# An antibody Fv against a DUF465 protein

The starting design is an antibody Fv that sits against the helices of a DUF465 domain-containing protein from Candidatus Lambdaproteobacteria. All structures and outcomes here are computed predictions that no experiment has checked.

Target: MEAKDRELLKTHRKSNYELDKLAKEHDELEAKISEMEHAKGLSPDDEIRLHKLKKRKLEGRERLEEIFQTLR

Starting design: VH: EVQLQQSGPELVKPGASVKMSCKASGYGAYGASIHWVKQKPGQGLEWIGFIVLLTGTTKYNEKFKGKATLTSDKSSSTAYMELSSLTSKDSAVYYCARYSTDYSGLDYWGQGTTLTVSS VL: DVLMTQTPLSLPVSLGDQASISCRSSQSLVNSDGNTKLEWYLQKPGQSPKLLIYKVSNRFSGVPDRFSGSGSGTDFTLKISRVEAEDLGVYYCFQSLHLPLTFGGGTKLEIK

The two are predicted to dock like this:
């Protein structure tokens, strides 16, 4: 995330529900992905779940970028 | 990007404990995984363990279990490391670093905390 | 524990030279997702380490293209095509797959 977009998030987060929700979801996904990547004995189902979490994280970043374009 | 600010240098006696801090700021700070790394003077890097700030989940290098205790305060995005039963072997610079699941790497590092255990 | 062996321990160069640093791991660093969890860090004198390369060959943001990483499985190489004064310091390889996470012993890049 570029410095300009971080400033937009900081400025608008409390007054924009979607920005706040996306920022919180990003933090939760980052934490969970980090825990799973260093867990022992991931099952095939766990590997699928990890992949889905990474996709959701990417989708959230893409949505943030769309919103930032409208705020500029 | 995350910035990591570590607490200042410590001079302590053998047998004491010390608790140092690592404050994460910026986008993604609350979800960050904070890793701790030891470097003795003129020597290489040794991984201690990590803590996930949001959940308090920890993993330790077995070598440091019983020596290091990692905790966090998620409201302030701050990780702590307590080192107990200090000896001269614990004298080192201690770094914290943020793990990125995007890069699978330690992309941002604190400035280091110098610990001197004086006998 | 995964042993990370770097060679050479010291690499004296002239400015403008090519430099090559080797890292070998005692176990495969290939994750089940196909990614290889091998990184390179530079620690300049008096500074914290900085990430240079992740996943073997990807340059971190702001890292010049004169740095390149290569390798697979257990054998890895960092190359600097034209060494500049700002490149001097100690280079570490690091594996981020197997607990405990482990660094190589370091390679000091210094002026002849």

Numbering is sequential along each chain. Binder residues are marked VH or VL, and all others belong to the target.

VH makes most of the contacts. Its CDR-H1 lies over target A23, H26 and D27, CDR-H2 covers A31 and E35, and CDR-H3 reaches E30, S34, K57 and R61. VL contributes through CDR-L1, near target E47 and K54. Each variant is compared with the baseline, the best design so far.

## The VH loops

Q: What does VH T101N do in CDR-H3?

A: It is expected to reduce affinity. The threonine hydrogen-bonds to target E30 and K57 and packs against E30, I33 and S34. The asparagine variant has no reliable pose to inspect, but threonine's compact pairing of hydroxyl and methyl probably suits this partly polar spot.

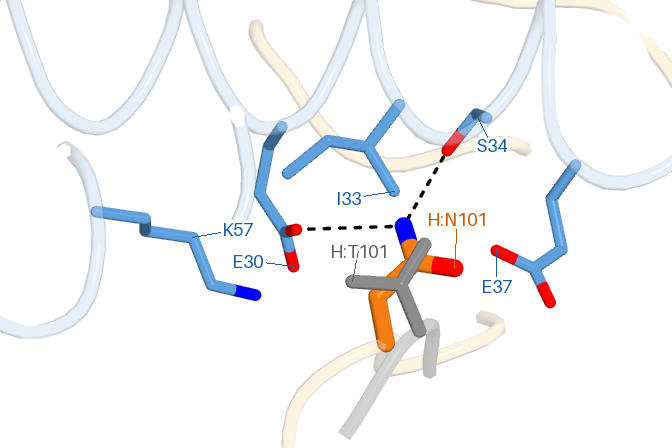
VH T101N near target E30, I33, S34 and K57, with the old side chain gray, the new one orange and target residues blue. The close-ups each come from a single predicted structure, whose polar contacts are dashed; some don't hold up in repeat predictions, and the text doesn't count them.

Q: How does VH V52L fare in CDR-H2?

A: The variant is predicted to bind much more weakly. Valine rests on target A31 and E35. Leucine may be too long to fit against the helix, though its pose is too uncertain to tell.

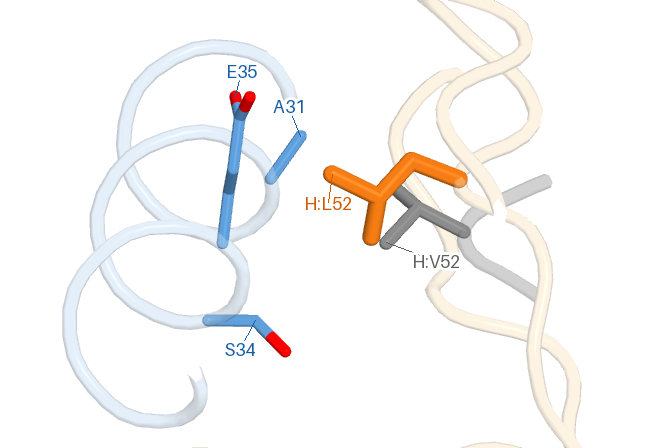
VH V52L near target A31, S34 and E35.

Q: What about VH T55S in the same loop?

A: Predicted affinity is essentially unchanged. Serine keeps the hydrogen bond to target E35 but loses threonine's packing there, suggesting that the methyl adds little.

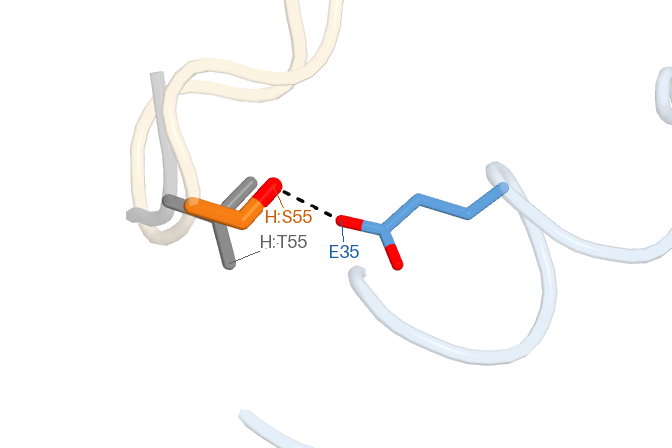
VH T55S beside target E35.

Q: What follows from VH Y30R in CDR-H1?

A: This mutation is expected to enhance affinity. Tyrosine only packs against target D27, whereas arginine also forms a salt bridge, a plausible source of the gain. Backbone hydrogen bonds appear too, including one from VH G31 to target A31. This becomes the baseline.

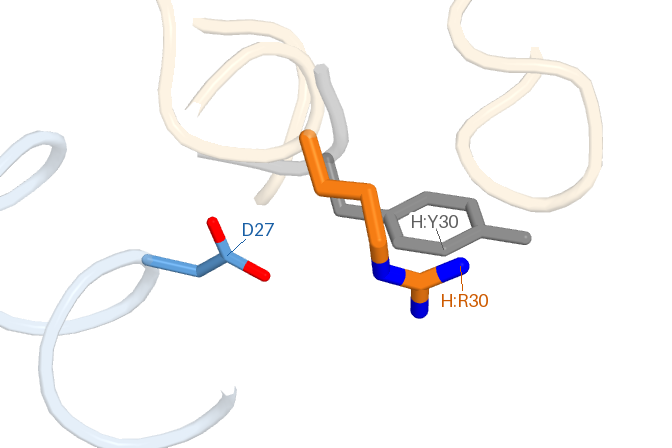
VH Y30R beside target D27.

Q: How does VH F50L compare?

A: No real change in affinity is expected. Both side chains pack on target H38, so an aromatic ring seems optional. VH E1 loses hydrogen bonds to target M1 and R6 at no evident cost. The baseline keeps phenylalanine.

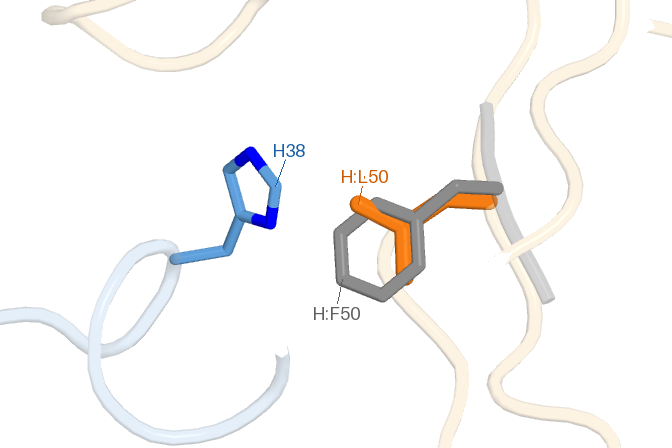
VH F50L beside target H38.

## CDR-L1 and the charged contacts

Q: What happens with VL N31R+S32K?

A: The pair is predicted to bind more tightly. VL N31 has no stable contact, but arginine forms a salt bridge with target E47. VL S32 hydrogen-bonds to E47, while lysine packs against it and hydrogen-bonds to the backbone of target L42. Positive charge plausibly suits this acidic site, though neither mutation can be credited alone. Both join the baseline.

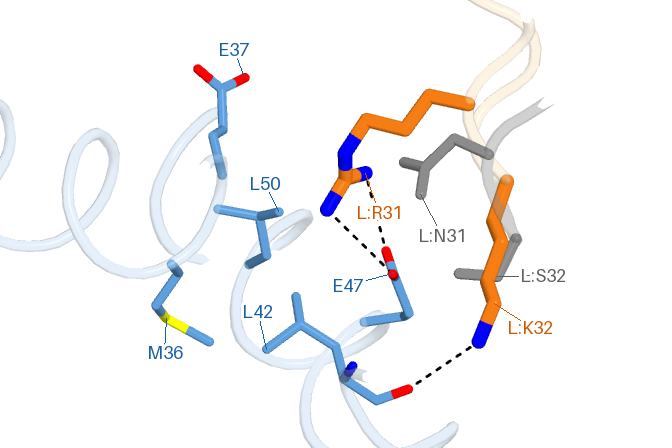
VL N31R+S32K near target E37, L42 and E47.

Q: What is the effect of VH G31A+D102T?

A: Together they are expected to reduce affinity sharply. Alanine packs on target D27 and E30 but loses glycine's backbone hydrogen bond to target A31. Threonine gives up the aspartate's salt bridges to target K57 and R61 and only grazes K57. VH R30 also leaves D27, and new VL contacts with target E37 and H38 do not compensate. Either mutation could be responsible.

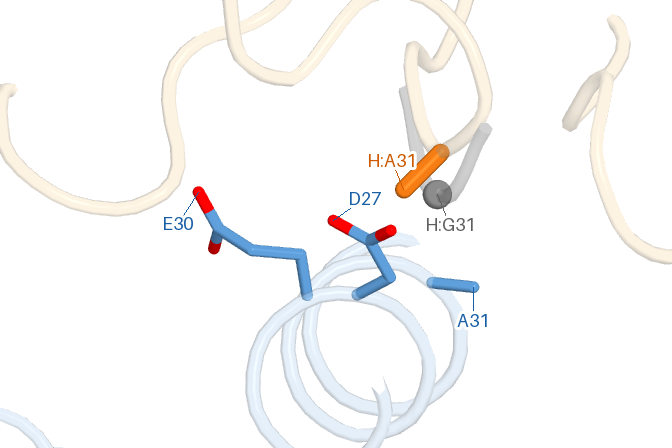
VH G31A near target D27, E30 and A31.

Q: And VL R31V+L101Q?

A: Predicted affinity stays about level. Valine loses the salt bridge to target E47, VL K32 loses its bond to target L42, and glutamine in CDR-L3 barely reaches target H38, where leucine packs. The contacts do not explain this tolerance, but the arginine appears dispensable in this pairing. Neither mutation is kept.

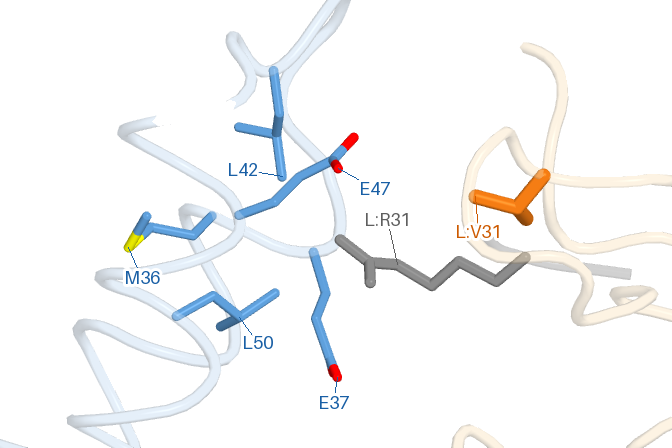
VL R31V near target E37, L42 and E47.

Q: What does VH D102E do in CDR-H3?

A: It is expected to leave affinity much as it is. Aspartate pairs with target K57 and R61, the longer glutamate only with R61. One salt bridge may be enough here.

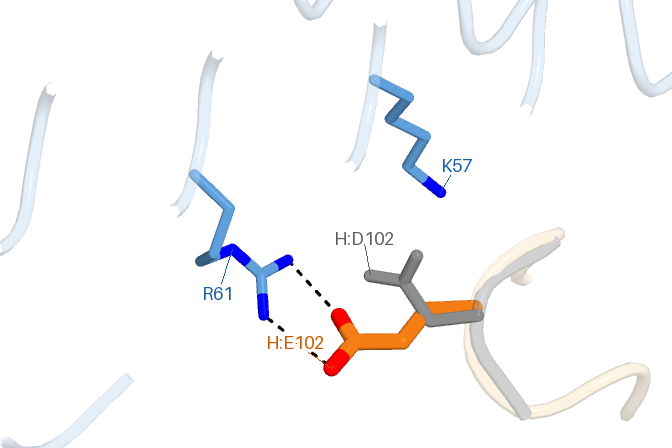
VH D102E beside target K57 and R61.

Q: How does VL R31D fare?

A: Weaker binding is predicted. The E47 salt bridge and the VL K32 bond to target L42 disappear, although CDR-L3 gains contacts with target H38. The valine variant tolerates those same losses, so the likelier problem is negative charge near target E47 and E37.

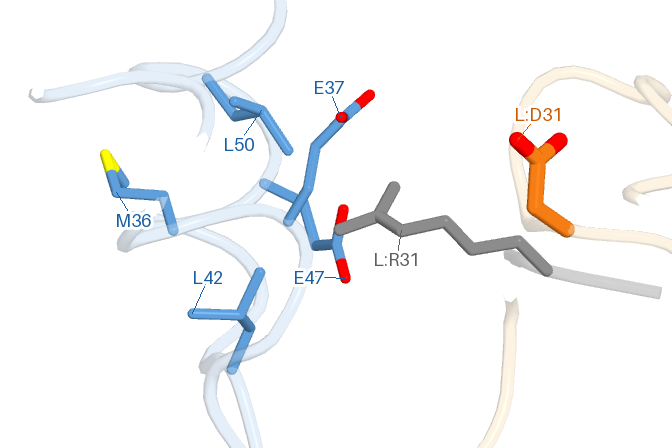
VL R31D near target E37, L42 and E47.

## Around target H38 and D27

Q: What comes of VL S96N in CDR-L3?

A: The variant is predicted to bind more tightly. Serine scarcely meets target H38, while asparagine hydrogen-bonds to it, probably because the amide reaches further. The baseline takes this mutation.

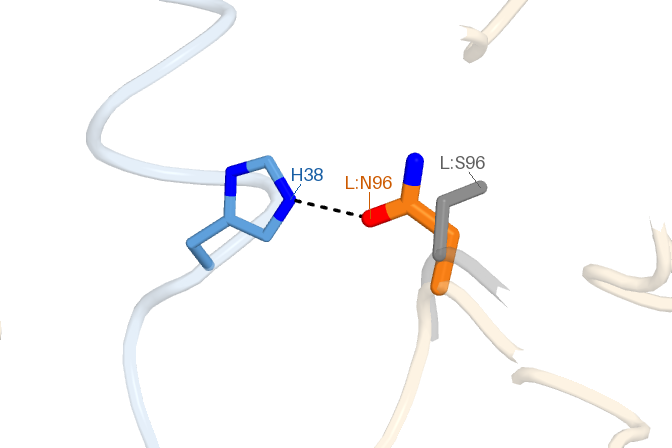
VL S96N beside target H38.

Q: What about VH Y27M+R30V in CDR-H1?

A: Affinity is expected to fall. Methionine keeps tyrosine's packing on target M1, L9 and H26, loses A23, and adds R6 and L64. Valine only brushes target D27, against which arginine packs. Losing either the ring or the long, positive side chain could account for the drop.

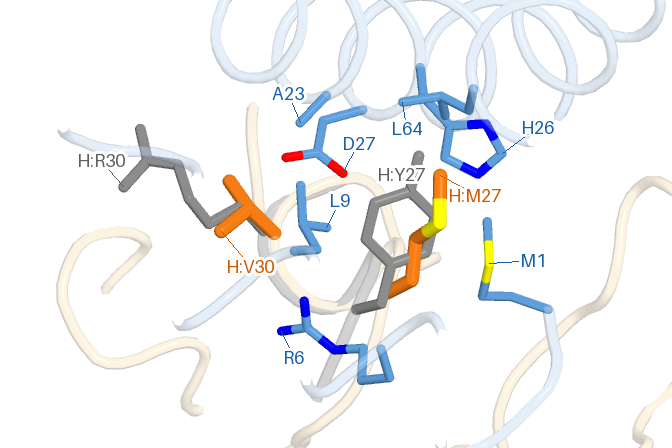
VH Y27M+R30V near target M1, L9, A23, H26 and D27.

Q: What does VH Y99T change in CDR-H3?

A: Far weaker binding is predicted. In the baseline, tyrosine packs on target S34 and H38 and hydrogen-bonds to E37. Threonine merely grazes E30. VH T101 also loses its packing on S34, VL L101 leaves H38, and VL D33 lies near the like-charged target E37. The large ring seems to support its neighbours as well as making its own contacts.

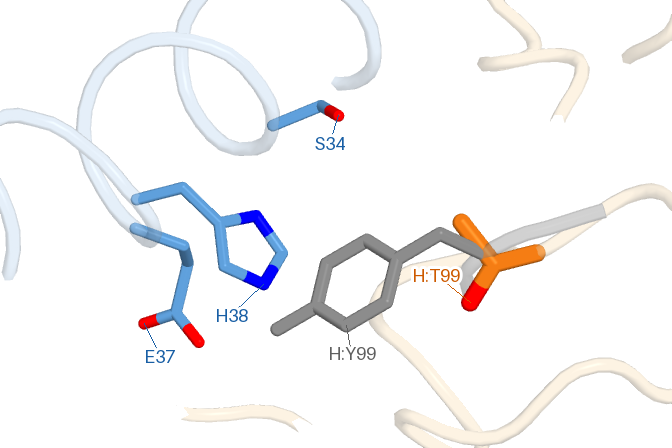
VH Y99T near target S34, E37 and H38.

Q: How does VH R30S+F50Y compare?

A: The combination is expected to reduce affinity. Serine hardly reaches target D27, while tyrosine packs on target H38 as phenylalanine does. As with valine, shortening VH R30 is a reasonable suspect, but the added hydroxyl at VH position 50 cannot be ruled out.

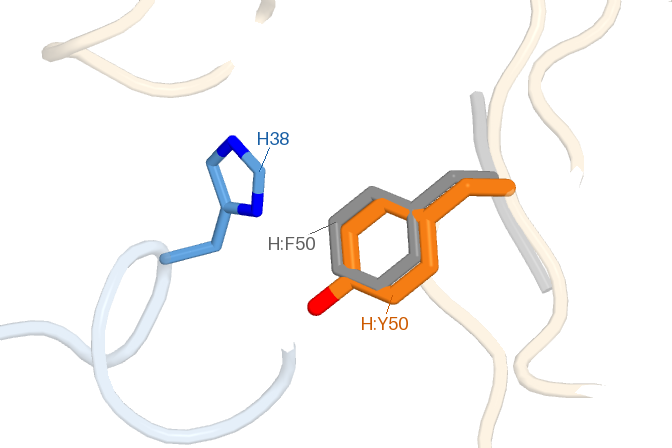
VH F50Y beside target H38.

## Polar side chains along the target helix

Q: What happens with VH S33E in CDR-H1?

A: Little change in affinity is predicted. Serine makes only slight contact with target S34 in this baseline. Glutamate packs on it and hydrogen-bonds to both S34 and H38, but VH T101 loses its backbone bond to target E30. Gains and losses may cancel, and serine stays.

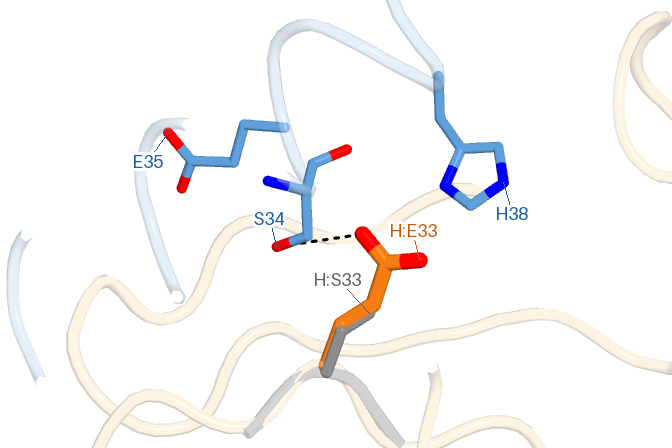
VH S33E near target S34, E35 and H38.

Q: And VH S100N in CDR-H3?

A: Binding is predicted to be about as tight as before. Serine has no lasting target contact, and asparagine only skims target E30 and K57, apparently too lightly to matter.

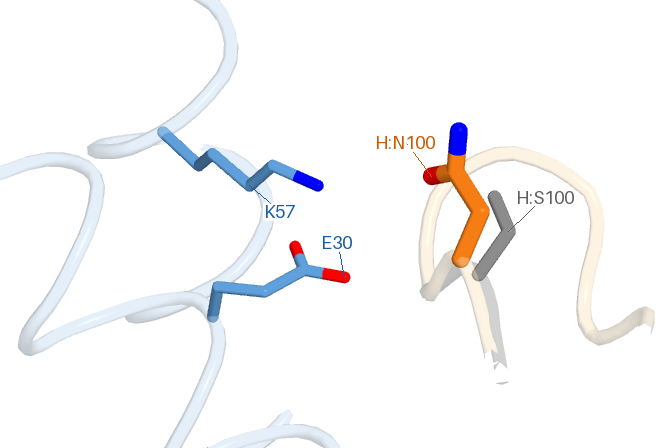
VH S100N near target E30 and K57.

Q: What does VH T55S do on the current baseline?

A: Again, expected affinity hardly moves. The hydrogen bond to target E35 survives and the packing goes, as before. Threonine is retained.

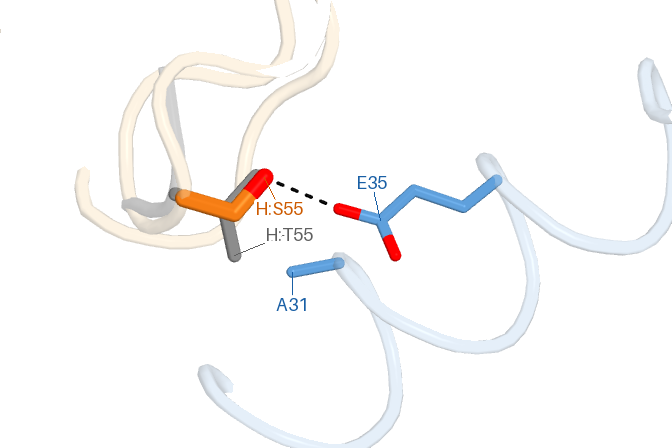
VH T55S near target A31 and E35.

## What the target wants

The best design carries VH Y30R and VL N31R+S32K+S96N. It is predicted to bind much more tightly than the start, with moderate confidence in the modelled interface.

Final design: VH: EVQLQQSGPELVKPGASVKMSCKASGYGARGASIHWVKQKPGQGLEWIGFIVLLTGTTKYNEKFKGKATLTSDKSSSTAYMELSSLTSKDSAVYYCARYSTDYSGLDYWGQGTTLTVSS VL: DVLMTQTPLSLPVSLGDQASISCRSSQSLVRKDGNTKLEWYLQKPGQSPKLLIYKVSNRFSGVPDRFSGSGSGTDFTLKISRVEAEDLGVYYCFQNLHLPLTFGGGTKLEIK

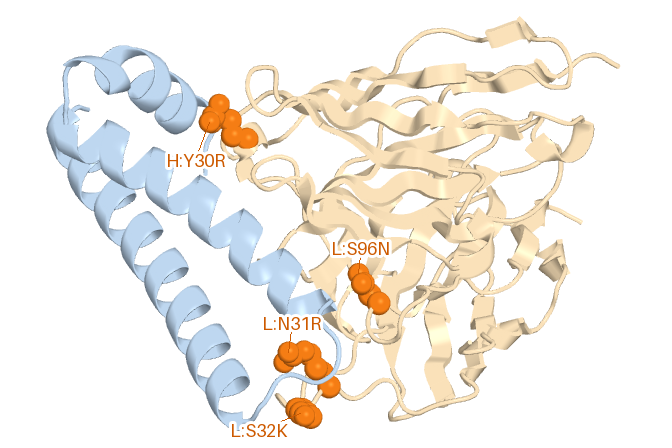
The final complex, with the target pale blue, the binder pale orange and side chains that differ from the start as orange spheres.

At the centre, the predictions favor VH Y99, whose ring and hydroxyl span target S34, E37 and H38, with compact VH T101 at E30 and VH V52 against A31 and E35. Hydroxyls at VH positions 55 and 57 meet target E35, and serine or threonine serves at 55. Target H38 favors an amide at VL position 96 and accepts phenylalanine or leucine at VH position 50.

Around this core, the predictions favor complementary charge: VH R30 by target D27, the VL R31 and K32 pair by E47, and either acidic residue at VH position 102 by R61. VH Y27 and G31 are prudent to keep, though neither is tested alone.

The changes to avoid are shrinking VH Y99, lengthening VH V52, putting asparagine at VH position 101, placing aspartate at VL position 31, and combining VH G31A+D102T. Both pairs that shorten VH R30 are also predicted to bind more weakly.